The target is a RiboL-PSP-HEPN domain-containing protein from Gammaproteobacteria.

Target sequence: MVQTATAATAAPENPTAIFDTAISDAERLLELFDKLSKPDQQANEVLKRAALVMTLTAWETFIESWLRAQVCQKLAALKGSFAGDYIQKKFTDAINRLHNPDATKVRQLSLEFLQFDVTDQWQWNNFDKQMVCTQLNKYQALRGEVVHQGRSSHDPKNPHLVKRDELDKAIRFFRELVKVTVG

Starting minibinder: QERMSLPEAVLVLAKKAPDEEVLEVVAVLRRKRRRGRRNGGFPPPSPFYFTEEEVLAVLFRVERRRQ

All structures and outcomes here are computed, and none has been measured.

The first round pairs P7A with E20M. The binder's Pro7, in helix 1, rests against target Asp25, Arg28 and Leu29, while Glu20, in helix 2, only grazes target Val147. The pair is worth a look, because it impairs predicted binding. No reliable pose emerges, so the new contacts are unknown, and the starting design remains the current lead.

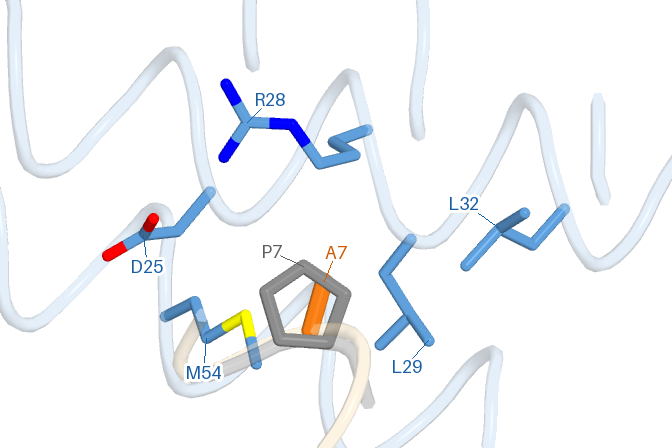
P7A near target Asp25, Arg28 and Leu29, with the old side chain gray, the new one orange and target residues blue. These views use one predicted model apiece and draw its polar contacts as dashes; the text goes by what most predictions agree on, which may be fewer bonds.

Next come V22L and R30F, both in helix 2. Val22 touches target Val46, and Arg30 lies against target Ala22 and Thr57 while forming a salt bridge with target Asp25. When these mutations enter the current lead, predicted binding weakens. Leu22 still meets Val46. Phe30 gives up the bridge and covers target Ala22, Met54, Thr57 and Ala58, and binder Arg34 reaches target Thr61. The extra contacts do not explain the decline, and both mutations are dropped.

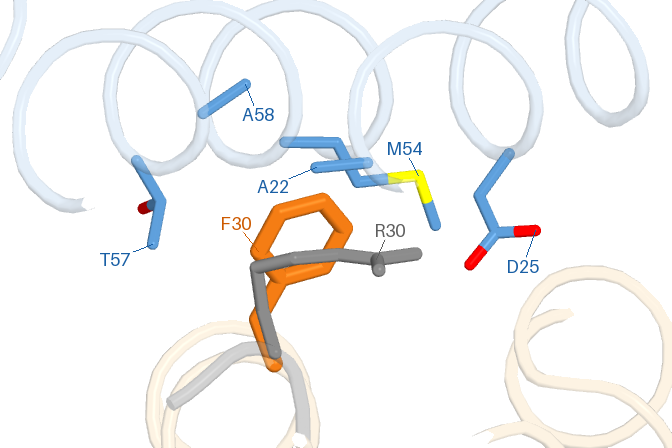
R30F beside target Ala22, Asp25, Met54, Thr57 and Ala58.

Round three combines L23E, R30I and R37Y in helix 2. Leu23 nestles among target Val46, Arg49, Ala50 and Val146, Arg30 bridges to target Asp25, and Arg37 brushes target Glu13 and Ile18. If you make these mutations, predicted binding goes down. Glu23 pairs with target Arg49 and touches Val53, Ile30 meets target Met54 and Thr57, and Tyr37 meets target Ile18. Placing a charge in Leu23's largely nonpolar site may be costly, as may a new approach of binder Arg66 to the like-charged target Arg151. None is kept.

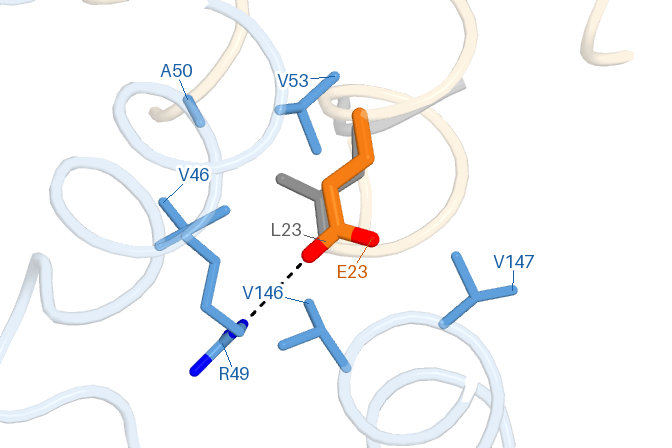
L23E among target Val46, Arg49, Ala50 and Val53.

Round four tries V10L, D19E and E20N. Val10, in helix 1, touches target Leu29. In helix 2, Asp19 lies against target Val46 and bridges to Arg49, while Glu20 skims target Val147. As a result of the three mutations, predicted affinity decreases, and they are set aside. Leu10 adds target Met54, Glu19 keeps the bridge, and Asn20 meets target Gly150. These contacts offer no clear cause.

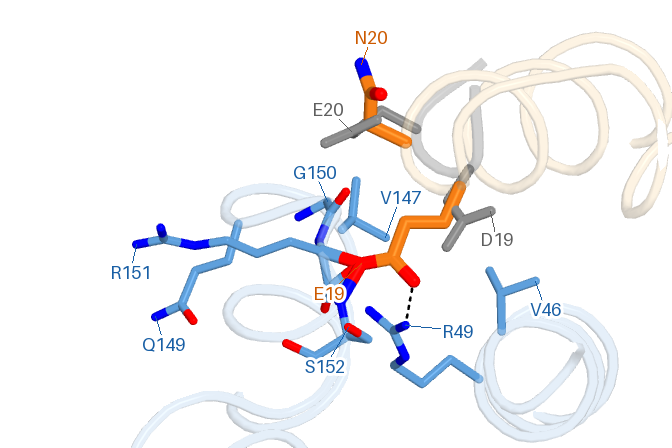
D19E and E20N near target Val46, Arg49, Val147 and Gly150.

D19A, A27M and S46N follow. Asp19 holds its bridge to target Arg49, Ala27 in helix 2 lightly touches target Val53 and Arg143, and the binder's loop residue Ser46 has no stable partner. The forecast for binding after these mutations: reduced. The complex cannot be placed with confidence. Alanine cannot form the bridge, which may contribute, but the effects are inseparable and all three are discarded.

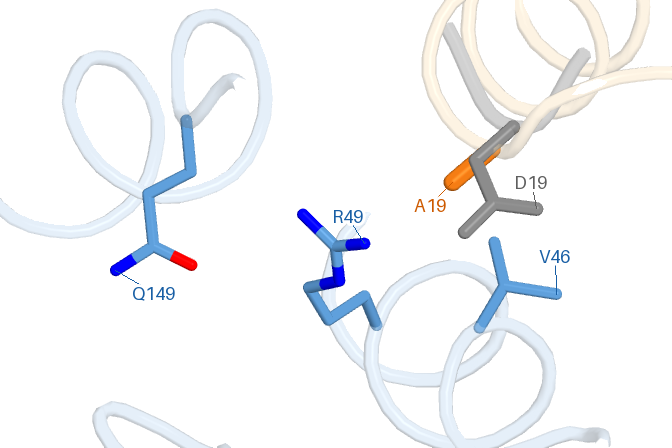
D19A near target Val46, Arg49 and Gln149.

Round six makes L23I and P44A. Leu23 sits among target Val46, Arg49, Ala50 and Val146, and Pro44 lies in a binder loop without lasting target contact. This pair merits a look, because it improves predicted binding, and it gives a new lead. Ile23 keeps the first three neighbors and exchanges Val146 for Val147, while Ala44 stays off the target. Binder Val10 gains target Ala50 and binder Phe48 gains target Ala22, although Asp19 loses its bridge. Isoleucine's branched shape may suit the nonpolar site, but the loop mutation could also contribute.

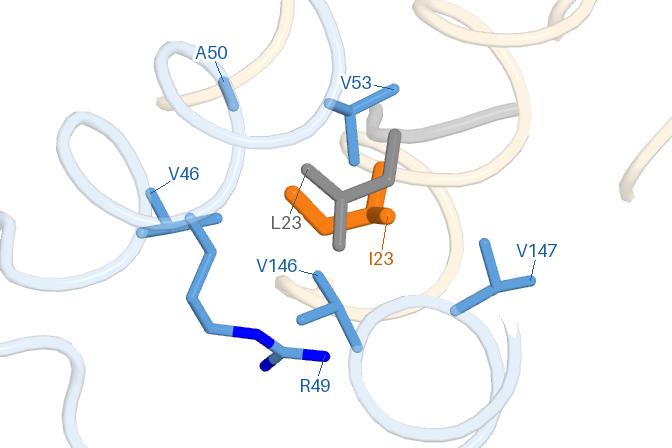
L23I among target Val46, Arg49, Ala50, Val146 and Val147.

P7M and A27V come next. Pro7 still leans on target Asp25, Arg28 and Leu29, and Ala27 just reaches target Val53 and Arg143. When both are introduced into the current lead, predicted binding is greatly weakened, with no trustworthy pose, and neither is retained. Both smaller and longer replacements for Pro7 have now fared badly. Its compact ring may fit this spot or shape helix 1, though each test includes a second mutation.

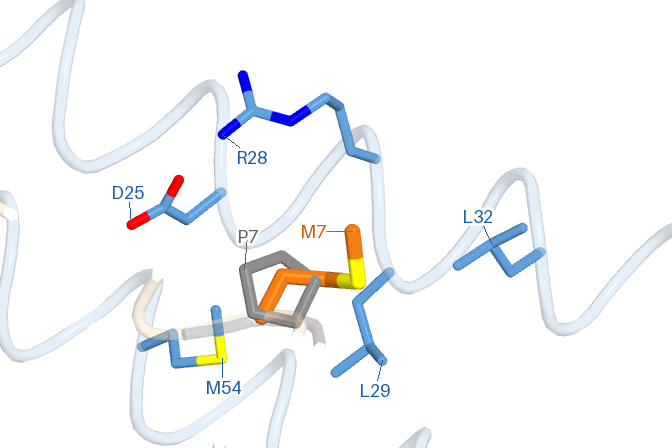
P7M beside target Asp25, Arg28, Leu29 and Leu32.

Round eight combines E20Q and V22N. In the current lead, Glu20 forms the salt bridge with target Arg49, and Val22 touches target Val46. Make these mutations and predicted binding falls sharply, so the lead stands. The pose is too uncertain to read. One mutation removes a complementary charge and the other puts a polar amide at a hydrophobic contact, so either could be responsible.

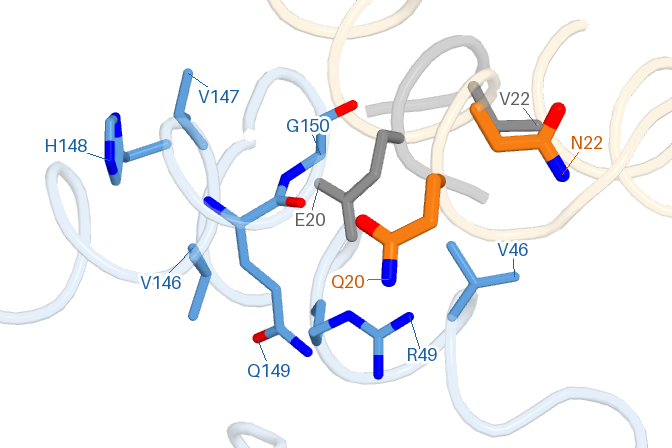
E20Q and V22N near target Val46, Arg49 and Val147.

Round nine tests V22L alone, again altering the contact with target Val46. As a result, predicted affinity drops steeply, no dependable pose is found, and Val22 stays. Leucine is also hydrophobic, so the position probably needs valine's compact shape as well as its nonpolar character. That would fit the earlier rounds with leucine and asparagine here.

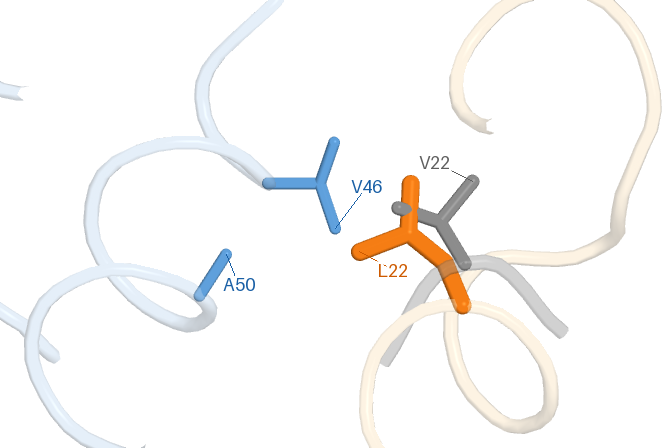
V22L beside target Val46 and Ala50.

R30L is next. Arg30 currently bridges to target Asp25 and rests on target Thr57. Predicted binding after this mutation: improved, making this the current lead. The binder shifts, and Leu30 settles against target Val53, Met54 and Thr57. Binder Arg33 takes over the Asp25 bridge, Arg34 pairs with target Glu60, and Arg37 meets target Ile18, while the recent Val10 and Phe48 contacts disappear. Leucine probably suits this mostly nonpolar patch, with a neighbor supplying the charge. Phenylalanine and isoleucine reached the patch in losing rounds, but other mutations obscure their effects.

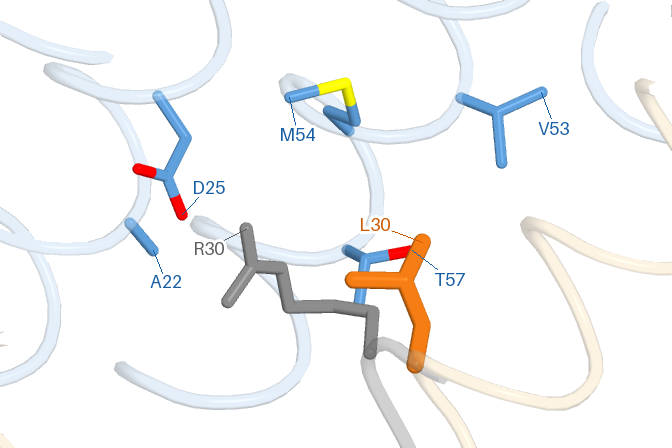
R30L with target Asp25, Val53, Met54 and Thr57.

Round eleven brings L11V, V12L and Y49Q. Leu11, in helix 1, touches target Leu32 and Leu47, while binder Val12 and loop residue Tyr49 have no steady partners. The set deserves a look, because it strengthens predicted binding, and all three are carried forward. Val11 retains both leucine contacts, Leu12 and Gln49 stay clear of the target, and binder Arg34 loses its bridge to target Glu60. The contacts do not account for the gain, and no single mutation can claim it.

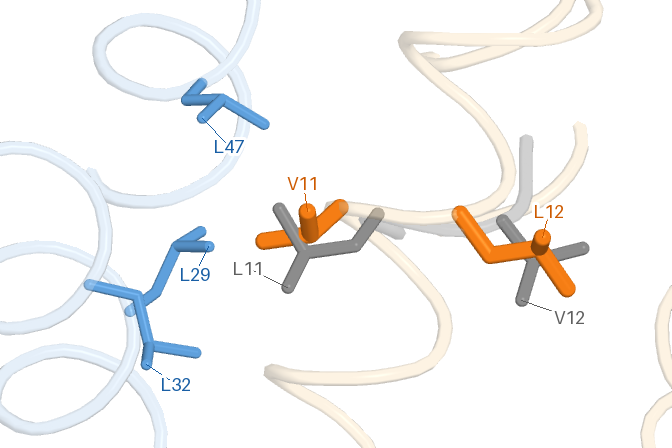
L11V and V12L near target Leu29, Leu32 and Leu47.

A27I and E52A follow, in helices 2 and 3. Neither old residue holds a consistent target contact in the current lead. When they are introduced, predicted binding is essentially unchanged. Ile27 picks up target Val147 as binder Ile23 loses it, and Ala52 makes no stable contact. One contact seems simply to replace another, and the pair is not adopted.

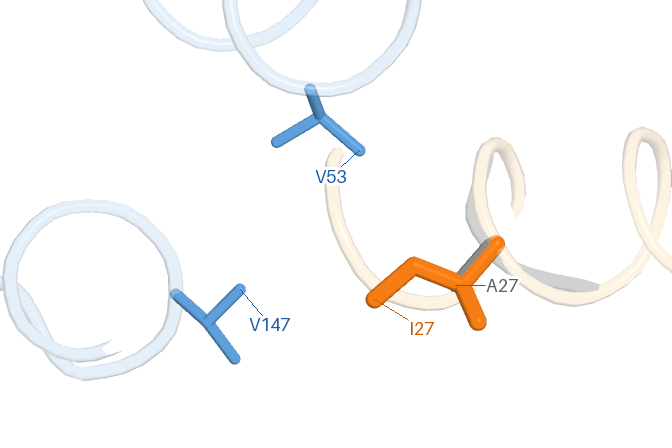
A27I near target Val53 and Val147.

Round thirteen makes V25A, at a helix 2 position with no regular target partner. If you trim this side chain, predicted binding stays put. Ala25 also stays off the target, though binder Arg37 loses its packing against target Glu13. The position appears to matter little to the interface, and the lead keeps valine.

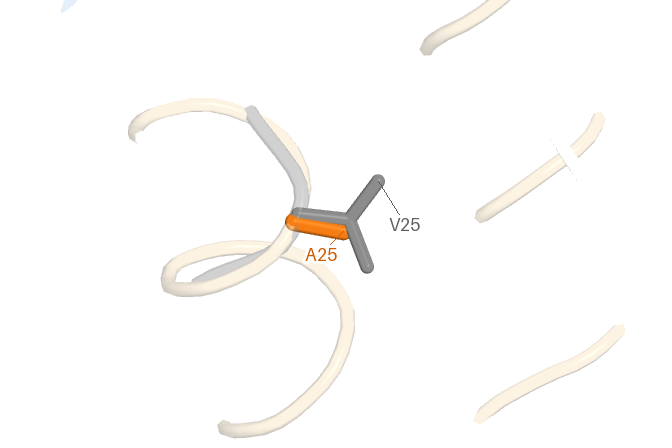
V25A, with no target residue close enough to draw.

A14L enlarges a helix 1 residue that touches target Leu47. With this mutation, predicted affinity decreases greatly, and it is rejected. Leu14 still meets Leu47, but the binder moves and its Val11 loses target Leu32 and Leu47. New contacts from binder Arg34 to target Glu60 and the Leu98 backbone, and from Arg38 to target Glu64, do not compensate. The larger side chain probably wedges helix 1 away from its hydrophobic seat.

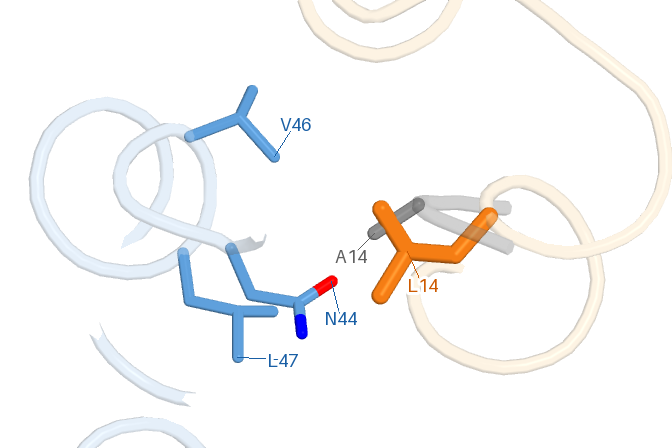
A14L beside target Asn44, Val46 and Leu47.

Round fifteen joins I23W and R34L. Ile23 sits among target Val46, Arg49, Ala50 and Val147, and Arg34, further along helix 2, now bridges to target Glu64. The outlook for binding afterward: much reduced, so neither is kept. Trp23 spreads to target Val53, Val146 and Gly150 but leaves Ala50, and Leu34 trades the bridge for target Ile18, Ala22 and Thr61. The pose shifts, separating binder Val11 from target Leu32 and binder Arg37 from target Glu13 and Ile18. Tryptophan's bulk, the missing charge or both may be to blame.

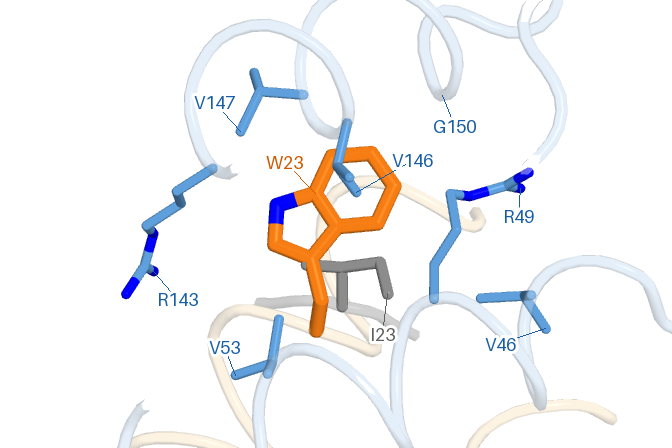
I23W among target Val46, Arg49, Val53, Val146, Val147 and Gly150.

R66L changes a helix 3 residue with no persistent target contact. It is worth a look, because it doesn't move predicted binding. Leu66 finds no partner either, suggesting that charge matters little here in this pose. The current lead is unchanged.

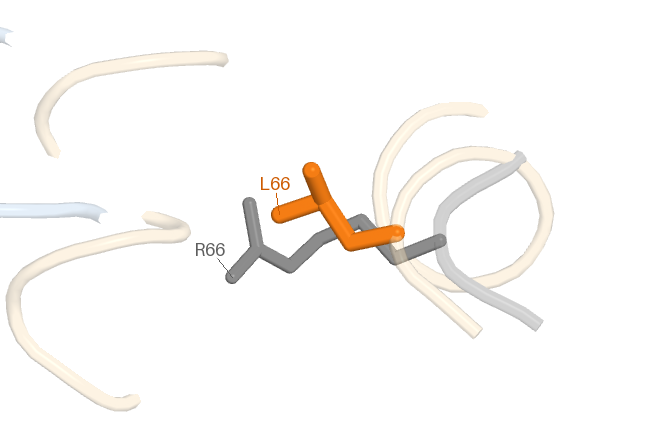
R66L, with no target residue near enough to show.

D19Y replaces a residue that now rests only on target Val46. When it enters the current lead, predicted binding weakens, and it is dropped. Tyr19 touches target Glu45, Val46 and Arg49 and hydrogen bonds to Arg49. However, the binder shifts. Despite some gains elsewhere, its Val11 leaves target Leu32 and Leu47, and its Arg33 loses target Asp25. The ring seems to win local contacts at the expense of the overall fit.

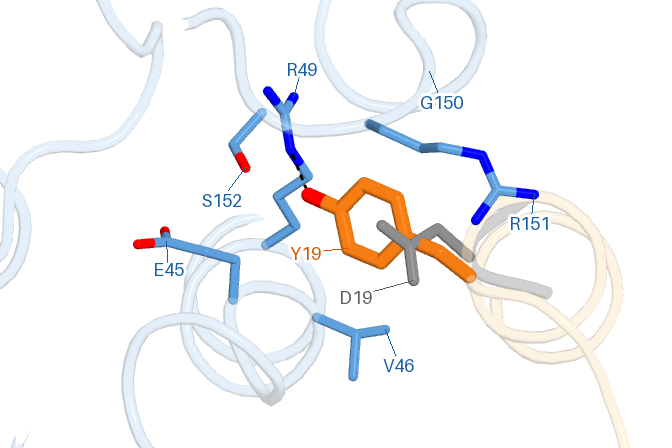
D19Y near target Glu45, Val46 and Arg49.

Round eighteen pairs P45D, in the binder's loop, with E52A in helix 3. Neither old residue engages the target steadily. If you make both mutations, predicted binding holds level. The new residues also lack stable contacts, which likely explains the result, although binder Arg34 regains its bridge to target Glu60. The pair is not taken up.

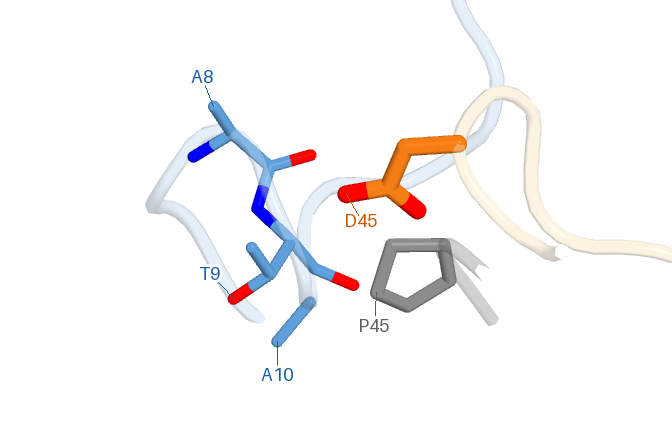
P45D near target Ala8, Thr9 and Ala10.

The best design is the lead from round eleven, carrying L11V, V12L, L23I, R30L, P44A and Y49Q. It is predicted to bind far better than the start, and its interface is modelled with confidence.

Final sequence: QERMSLPEAVVLLAKKAPDEEVIEVVAVLLRKRRRGRRNGGFPAPSPFQFTEEEVLAVLFRVERRRQ

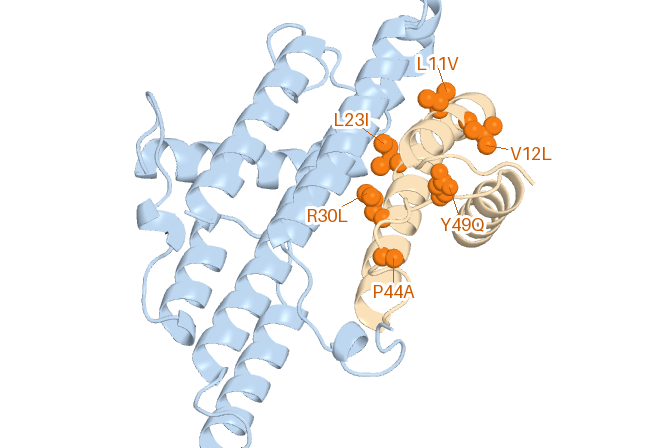
The final complex, with the target pale blue, the binder pale orange and side chains that differ from the start as orange spheres.

For this target, the predictions favor modestly sized nonpolar side chains along the binder's first two helices. In helix 1, Leu6 meets target Met54, Pro7 and Val10 meet target Leu29, and Val11 and a small Ala14 share target Leu47. In helix 2, a compact Val22 meets target Val46, Ile23 lies between target Val46, Ala50 and Val147, and Leu30 covers target Met54 and Thr57.

Complementary charges flank these contacts in the favored design: binder Glu20 pairs with target Arg49, and binder Arg33, Arg34 and Arg37 pair with target Asp25, Glu64 and Glu13, respectively. Single mutations argue against added bulk at binder positions 14, 19 and 22. Combined mutations suggest, less firmly, keeping Pro7 and avoiding charge or a large ring at position 23. Above all, the predictions disfavor gaining local contacts by pulling helix 1 off target Leu32 and Leu47.